Mutating a nanobody against a Xanthomonadales DUF4279 domain-containing protein

The surface covered by this nanobody consisted of two helical stretches and their adjoining loops on the target, a DUF4279 domain-containing protein from Xanthomonadales. The structures here were modelled, so every effect on binding is a prediction and none is a measurement.

Target sequence: MTAVMKRKVVSLTFRGFEIDPCQVEALLGVSASSVGRRGSPVKPGVETVLLRSFAKFAIELDAGCRLDEVVPSLLNRLGGVEKISQVRDAVSPEFFELDITWPVKWSDEQEGGFFPTHVIADLFHLKCALSFGFV

Starting nanobody: QVQLVESGGGLVQPRGSLRLSCAASGFTFSIKIMSWYRQAPGKEREMVSTILIRAPIENYSDSVKGRFTISRDNAKNTVYLHMNSLKPEDTAVYYCNAHSKKGFPWGQGTQVTVSS

Backbone model:
Amino acid sequence: MTAVMKRKVVSLTFRGFEIDPCQVEALLGVSASSVGRRGSPVKPGVETVLLRSFAKFAIELDAGCRLDEVVPSLLNRLGGVEKISQVRDAVSPEFFELDITWPVKWSDEQEGGFFPTHVIADLFHLKCALSFGFV
Amino acid sequence: QVQLVESGGGLVQPRGSLRLSCAASGFTFSIKIMSWYRQAPGKEREMVSTILIRAPIENYSDSVKGRFTISRDNAKNTVYLHMNSLKPEDTAVYYCNAHSKKGFPWGQGTQVTVSS
């Protein structure tokens, strides 16, 4: 028996905007999990610079947490769909995505999740793309 | 083009109050976000407050929360920063900034000095 950490990460990312990332945090009233400013190094000490500013708001799923529960929780933490929509419209990011990072490399069991129709409707209202990364 | 003019800076005693104004002109209907920044001598410019023009959403940096209030008068295309309980640490040049479809202009700045 090995306790393998299965950590799905769900995040909402604003990318490709001209204001400072701290202004996105301020408008939402929530600190981002990570930010990057266009022109800053991609990582400390490297020459490659970011082509786009971004602000990422993430939740990691604990064991037993479901995607259909965590996505509404993330949206509520950010002030709800209407507030997020108003901020998104004002910020006008080139990319606005809900990203799901799904660790599958160390599991030989089928895993899955679902989004109820009301979650899909919220993402549609937000004009939010959905992105998956299986790792 | 959008132009921004700040006014209302000056010398004030600690615990005093001051109101800054940022008047926008030109292509103002395209403005979506207005913000106040400040820069003290030898320090980096920092965000003080930001406000959406078309929604009741505004916020503040932790250093001024509870003491400063941002407000807008859309009919005059003007945003205000009401500063109360001023401290010597608030001494800086205050800049207004706009985010619009037509650019991201800055004003020339207005000096605020809080004497000890």

Numbering runs sequentially along each chain, without an antibody numbering scheme. The target's helices offered nonpolar side chains (Ala26, Leu27, Ala90, Val91) among polar ones (Gln23, Lys83, Gln86), and a loop added Glu18, Ile19 and Asp20. All mutations were in the binder. Each round was built on and compared with the current lead, initially the starting nanobody.

Round 1. L52M/N59F altered CDR2, where Leu52 packed against target Leu27, Gln86 and Ala90, and Asn59 hydrogen-bonded to the backbone of target Ala26. Placed in the current lead, the pair shifted predicted binding very unfavorably. No reliable pose emerged. Phenylalanine cannot make asparagine's side-chain hydrogen bond, and methionine is more flexible than leucine, so either may have contributed.

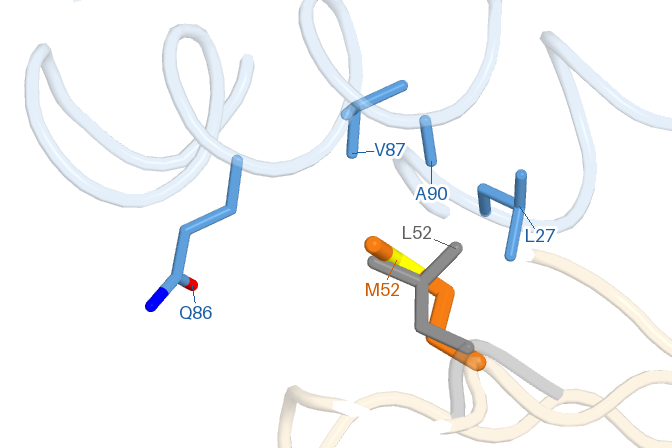
L52M beside target Leu27, Gln86, Val87 and Ala90, with the old side chain gray, the new one orange and the target's residues blue. The close-ups each come from a single predicted structure, whose polar contacts are dashed; the text counts only contacts that most of the models share.

Round 2. T50S/F104Y changed CDR2 Thr50, which lay against target Leu27, and CDR3 Phe104, which lay against target Glu18. Relative to the current lead, it made a much poorer predicted binder. Ser50 traded the Leu27 contact for a hydrogen bond to target Gln23, while Tyr104 stayed on Glu18. Binder Ile33 lost target Val91, and binder Tyr37 and Asn59 lost their hydrogen bonds to target Asp20 and Ala26. Removing threonine's methyl group may have loosened the fit.

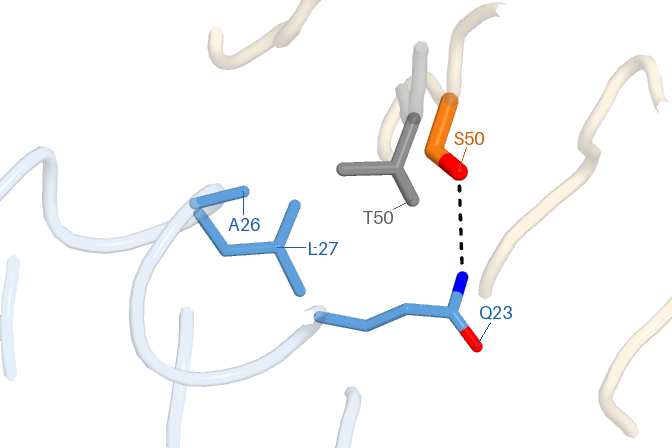
T50S with target Gln23, Ala26 and Leu27.

Round 3. I33L/F104R replaced CDR1 Ile33, which touched target Ile19, Ala90 and Val91, and Phe104, next to target Glu18. The model indicated impaired binding. Arg104 hydrogen-bonded to the Glu18 backbone, but Leu33 retained only Ile19. Binder Tyr37 and Ile57 also lost contacts. Leucine branches farther from the backbone than isoleucine and perhaps fitted this nonpolar patch less well.

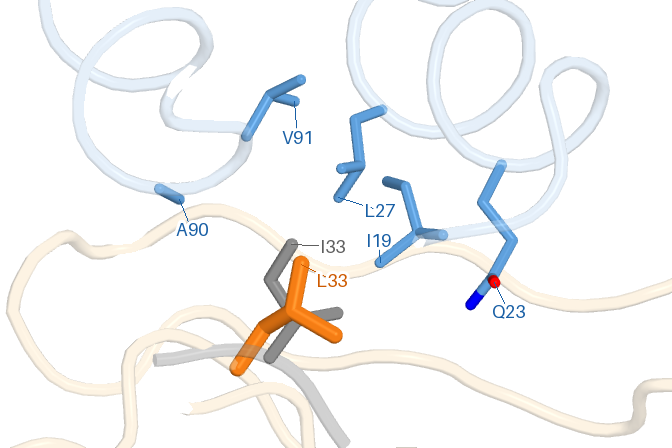
I33L among target Ile19, Gln23, Leu27, Ala90 and Val91.

Round 4. K32R/I57G involved CDR1 Lys32, which touched target Ala90 and hydrogen-bonded to Ser92 and the Asp89 backbone, and CDR2 Ile57, which rested on target Leu27, Lys83 and Gln86. The pair was predicted to be highly detrimental, and the complex could not be modelled with confidence. Arginine preserved the charge, whereas glycine removed a side chain spanning both helices, making I57G the likelier cause.

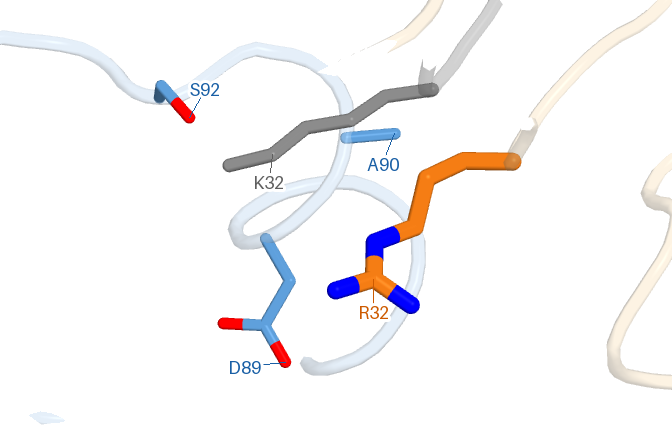
K32R near target Asp89, Ala90 and Ser92.

Round 5. H99Y/F104Y changed two CDR3 residues, His99 on target Ile19 and Phe104 on target Glu18. With these mutations, the current lead was outperformed in predicted binding. Tyr99 packed against target Glu18, Ile19 and Val91 and hydrogen-bonded to the Val91 backbone. Tyr104 touched Glu18 and Ile19 and hydrogen-bonded to target Gln23. Tyrosine probably suited both sites because its ring can cover nonpolar surface while its hydroxyl reaches a polar partner. F104Y had also featured in round 2, so its value could not be judged apart from its companion. This variant became the current lead.

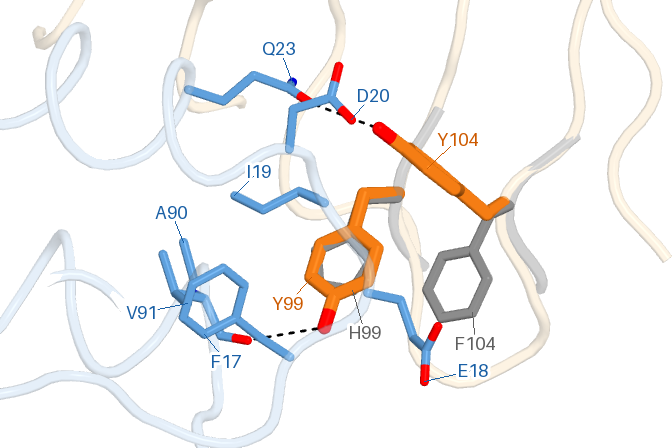
H99Y/F104Y with target Glu18, Ile19, Asp20, Gln23 and Val91.

Round 6. Y99H/Y104E replaced both tyrosines, which covered target Glu18 and Ile19 and hydrogen-bonded to Val91 and Gln23. The prediction was a far worse binder. His99 touched only Ile19, and Glu104 found no stable contact. Binder Thr50 gained a hydrogen bond to target Gln23, but binder Lys32 and Tyr37 each lost one, and binder Lys102 came near the like-charged target Arg38. Beyond the lost ring packing, glutamate may have been repelled by target Glu18 and Asp20.

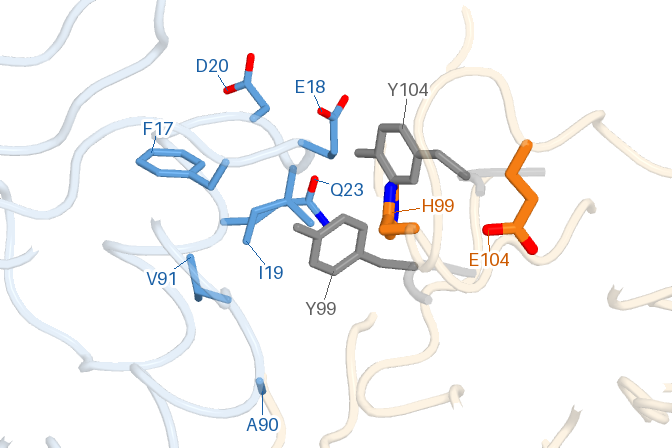
Y99H/Y104E with target Glu18, Ile19, Asp20, Gln23 and Val91.

Round 7. T50V/L52F altered Thr50, against target Leu27, and Leu52, against target Leu27, Gln86, Val87 and Ala90. In the current lead, these mutations moved predicted binding sharply in the unfavorable direction. The model settled on no trustworthy pose. Valine resembles threonine in shape but lacks its hydroxyl, and phenylalanine may have been too bulky for the space between the helices.

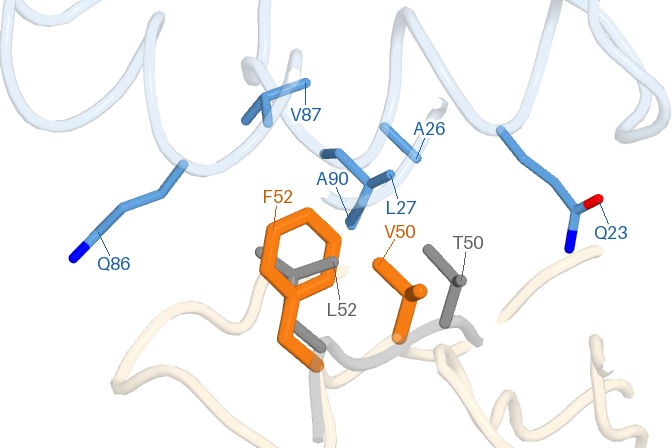
L52F and T50V with target Gln23, Leu27, Gln86, Val87 and Ala90.

Round 8. T50N/N59D changed Thr50, on target Leu27, and Asn59, hydrogen-bonded to the backbone of target Ala26. Compared with the current lead, the variant was a poorer predicted binder. Asn50 hydrogen-bonded to target Gln23 but left Leu27, as serine had. Asp59 touched Ala26 and Leu27 without the hydrogen bond, probably because aspartate cannot donate one to a backbone carbonyl. Binder Met47 gained contact with Ala26, while binder Tyr37 and Ile57 lost contacts.

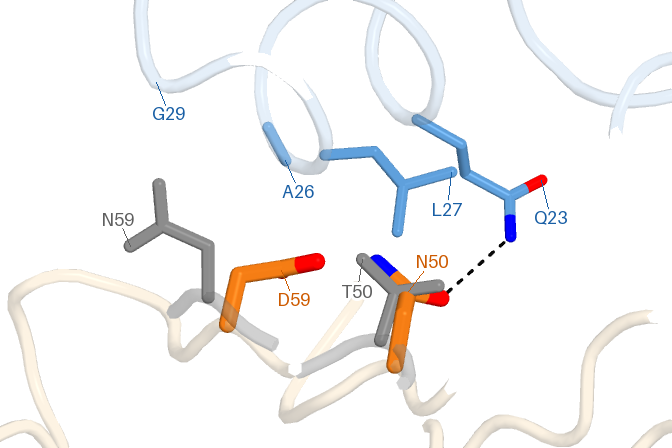
T50N/N59D beside target Gln23, Ala26, Leu27 and Gly29.

Round 9. I33V/S35R altered CDR1, where Ile33 now touched target Ile19, Leu27 and Ala90, and Ser35 hydrogen-bonded to target Gln23. Modelling pointed to severely impaired binding and gave no dependable pose. A long, charged arginine may not have fitted where serine sat, and valine offered less nonpolar surface than isoleucine.

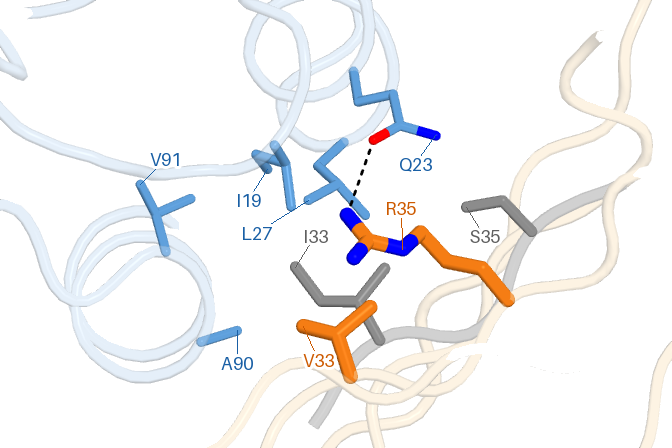
I33V/S35R with target Ile19, Gln23, Leu27, Ala90 and Val91.

Round 10. S100N/G103E changed two CDR3 residues that had no stable contact with the target. Applied to this binder, the pair was predicted to be beneficial. Neither new side chain made a lasting contact, although binder Lys101 now lay against target Ser92 and binder Lys32 lost its hydrogen bond to the target Asp89 backbone. The contacts did not explain the gain, which might have reflected a change in loop shape. The variant became the current lead.

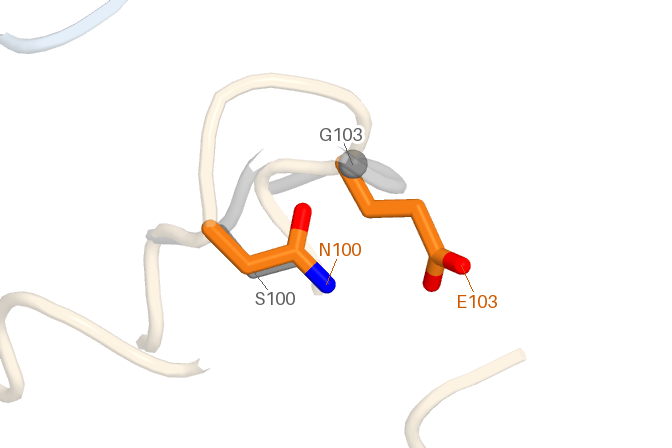
S100N/G103E, with no target residue near enough to be drawn.

Round 11. L52R/Y99W replaced Leu52, on target Leu27, Gln86 and Ala90, and Tyr99, on target Glu18, Ile19 and Val91. The current lead remained by far the better predicted binder, and the variant had no credible pose. Arginine would have brought charge into a largely nonpolar site, while tryptophan is larger than tyrosine and lacks the hydroxyl that presumably reached the Val91 backbone.

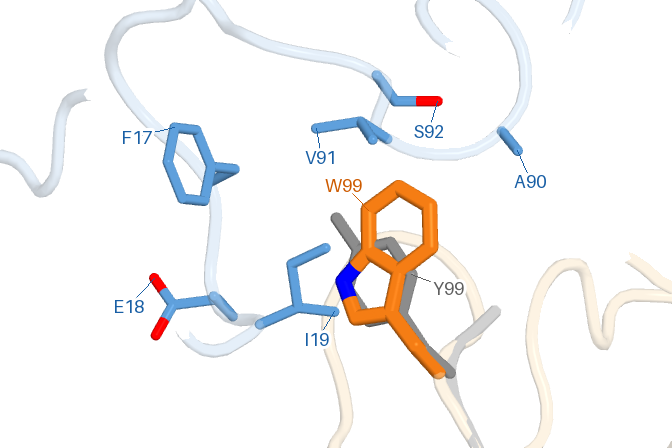
Y99W, overlaid on the earlier design's pose, with target Glu18, Ile19, Ala90, Val91 and Ser92.

Round 12. F29S/E58F changed CDR1 Phe29 and CDR2 Glu58, neither in steady contact with the target. The result was a better predicted binder. The new residues also made no steady contact. Binder Met47 picked up target Cys22 and binder Ile57 picked up target Val87, while binder Ile33 lost target Leu27. The effect may have been an indirect adjustment of the loops, but the contacts left its cause unclear. This variant took over as the current lead.

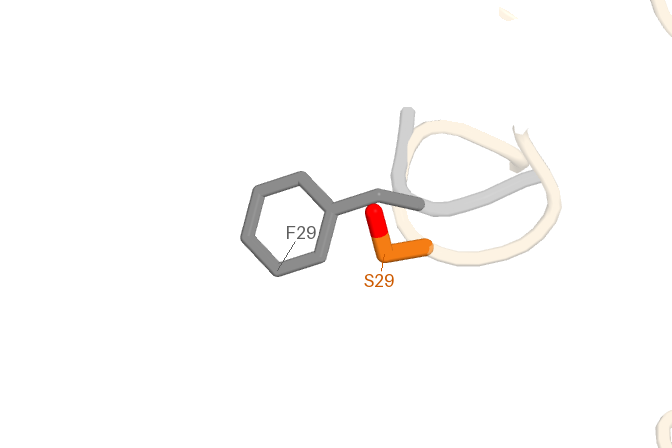
F29S, with no target residue within drawing distance.

Round 13. Y99D/Y104P replaced the tyrosines that packed against target Ile19 and hydrogen-bonded to target Val91 and Gln23. Introduced into the current lead, it shifted expected binding very unfavorably. The binder could not be placed reliably. Both rings were gone, aspartate probably put negative charge near target Glu18, and proline may have distorted CDR3.

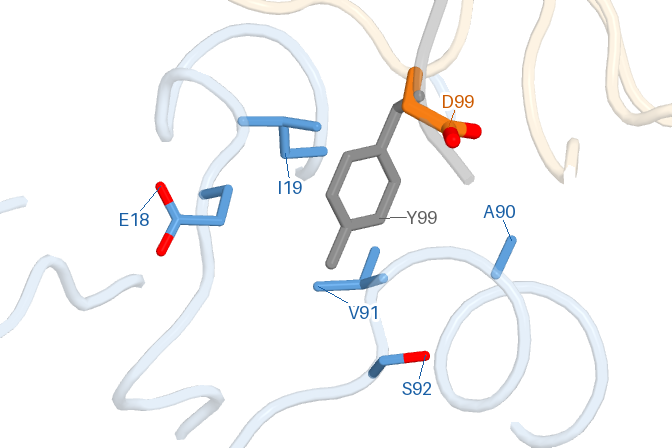
Y99D near target Glu18, Ile19, Ala90, Val91 and Ser92.

Round 14. I51V/L52F changed Ile51, which only grazed target Leu27, and Leu52, which packed against target Leu27, Gln86 and Ala90. Relative to the current lead, it made a far poorer predicted binder, without a convincing pose. L52F had now fared this way with two different conservative partners, which suggested, without proving, that the ring was the problem.

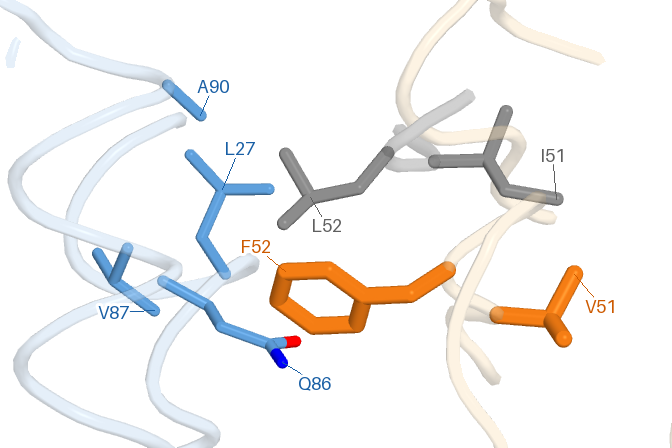
L52F and I51V with target Leu27, Gln86, Val87 and Ala90.

Round 15. T50Y/Y104V altered Thr50, on target Leu27, and Tyr104, which touched target Ile19 and hydrogen-bonded to Gln23. The model reported greatly impaired binding and left the pose uncertain. Tyrosine may have overfilled position 50, while valine at 104 could supply neither a ring nor a side-chain hydrogen bond.

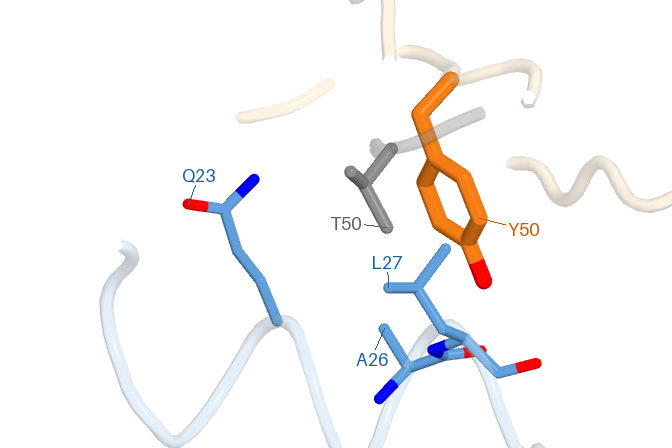
T50Y beside target Gln23, Ala26 and Leu27.

Round 16. I33V/Y104D replaced Ile33, against target Ile19, Ala90 and Val91, and Tyr104, which contacted target Ile19 and Gln23. The pair was predicted to be strongly detrimental. Val33 kept only Ile19, as leucine had, and Asp104 merely brushed target Glu18. Binder Ala55 gained target Gln86, but binder Tyr37 lost its hydrogen bond to target Asp20 and binder Met47 lost target Cys22. Shorter side chains and an acid facing an acidic loop were plausible causes.

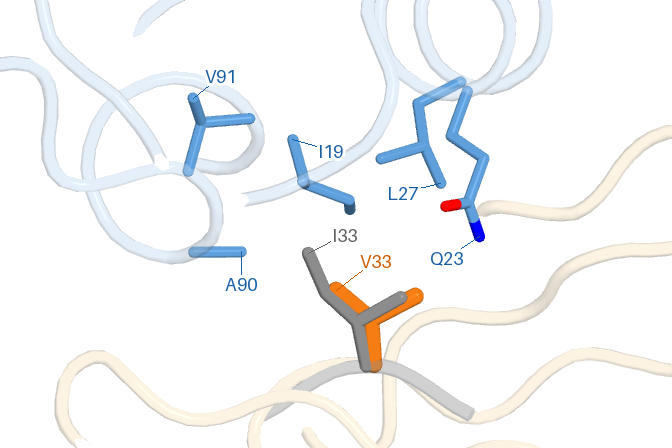
I33V among target Ile19, Gln23, Leu27, Ala90 and Val91.

The best design was the lead from round 12, carrying F29S/E58F/H99Y/S100N/G103E/F104Y. Its interface was modelled with confidence, and it was predicted to bind far better than the starting nanobody.

Final nanobody: QVQLVESGGGLVQPRGSLRLSCAASGFTSSIKIMSWYRQAPGKEREMVSTILIRAPIFNYSDSVKGRFTISRDNAKNTVYLHMNSLKPEDTAVYYCNAYNKKEYPWGQGTQVTVSS

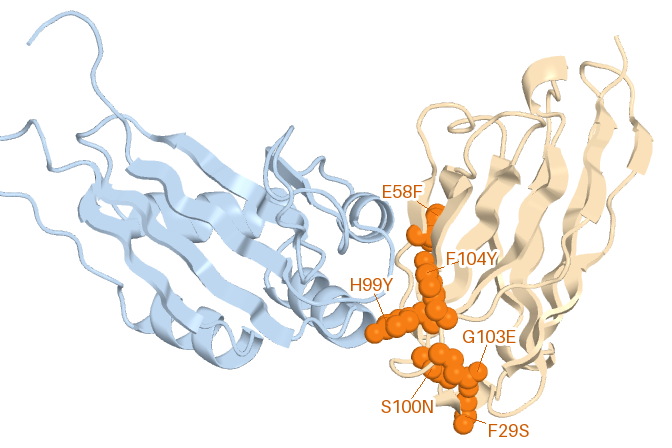
The whole final complex, with the target pale blue, the binder pale orange and the side chains that differ from the start as orange spheres.

Because mutations came in pairs, preferences at single positions remained inferences. The predictions favored branched nonpolar side chains over the target's helices: binder Ile33 on Ile19, Ala90 and Val91, and binder Leu52 and Ile57 around Leu27 and Gln86, with the compact Thr50 beside them. Around this core they favored uncharged hydrogen-bonding residues, with binder Ser35 and framework Tyr37 meeting target Gln23, Tyr37 also meeting Asp20, and binder Asn59 meeting the Ala26 backbone. In CDR3 they favored tyrosines at 99 and 104, covering target Ile19 and bonding to the Val91 backbone and Gln23. Changes away from the contact surface also helped, for unclear reasons.

The predictions argued against acidic residues at binder positions 99 and 104, bulk or charge at 35, 50 and 52, and trimming 33 or 57. They also disfavored variants in which position 50 gave up target Leu27 for a hydrogen bond to Gln23.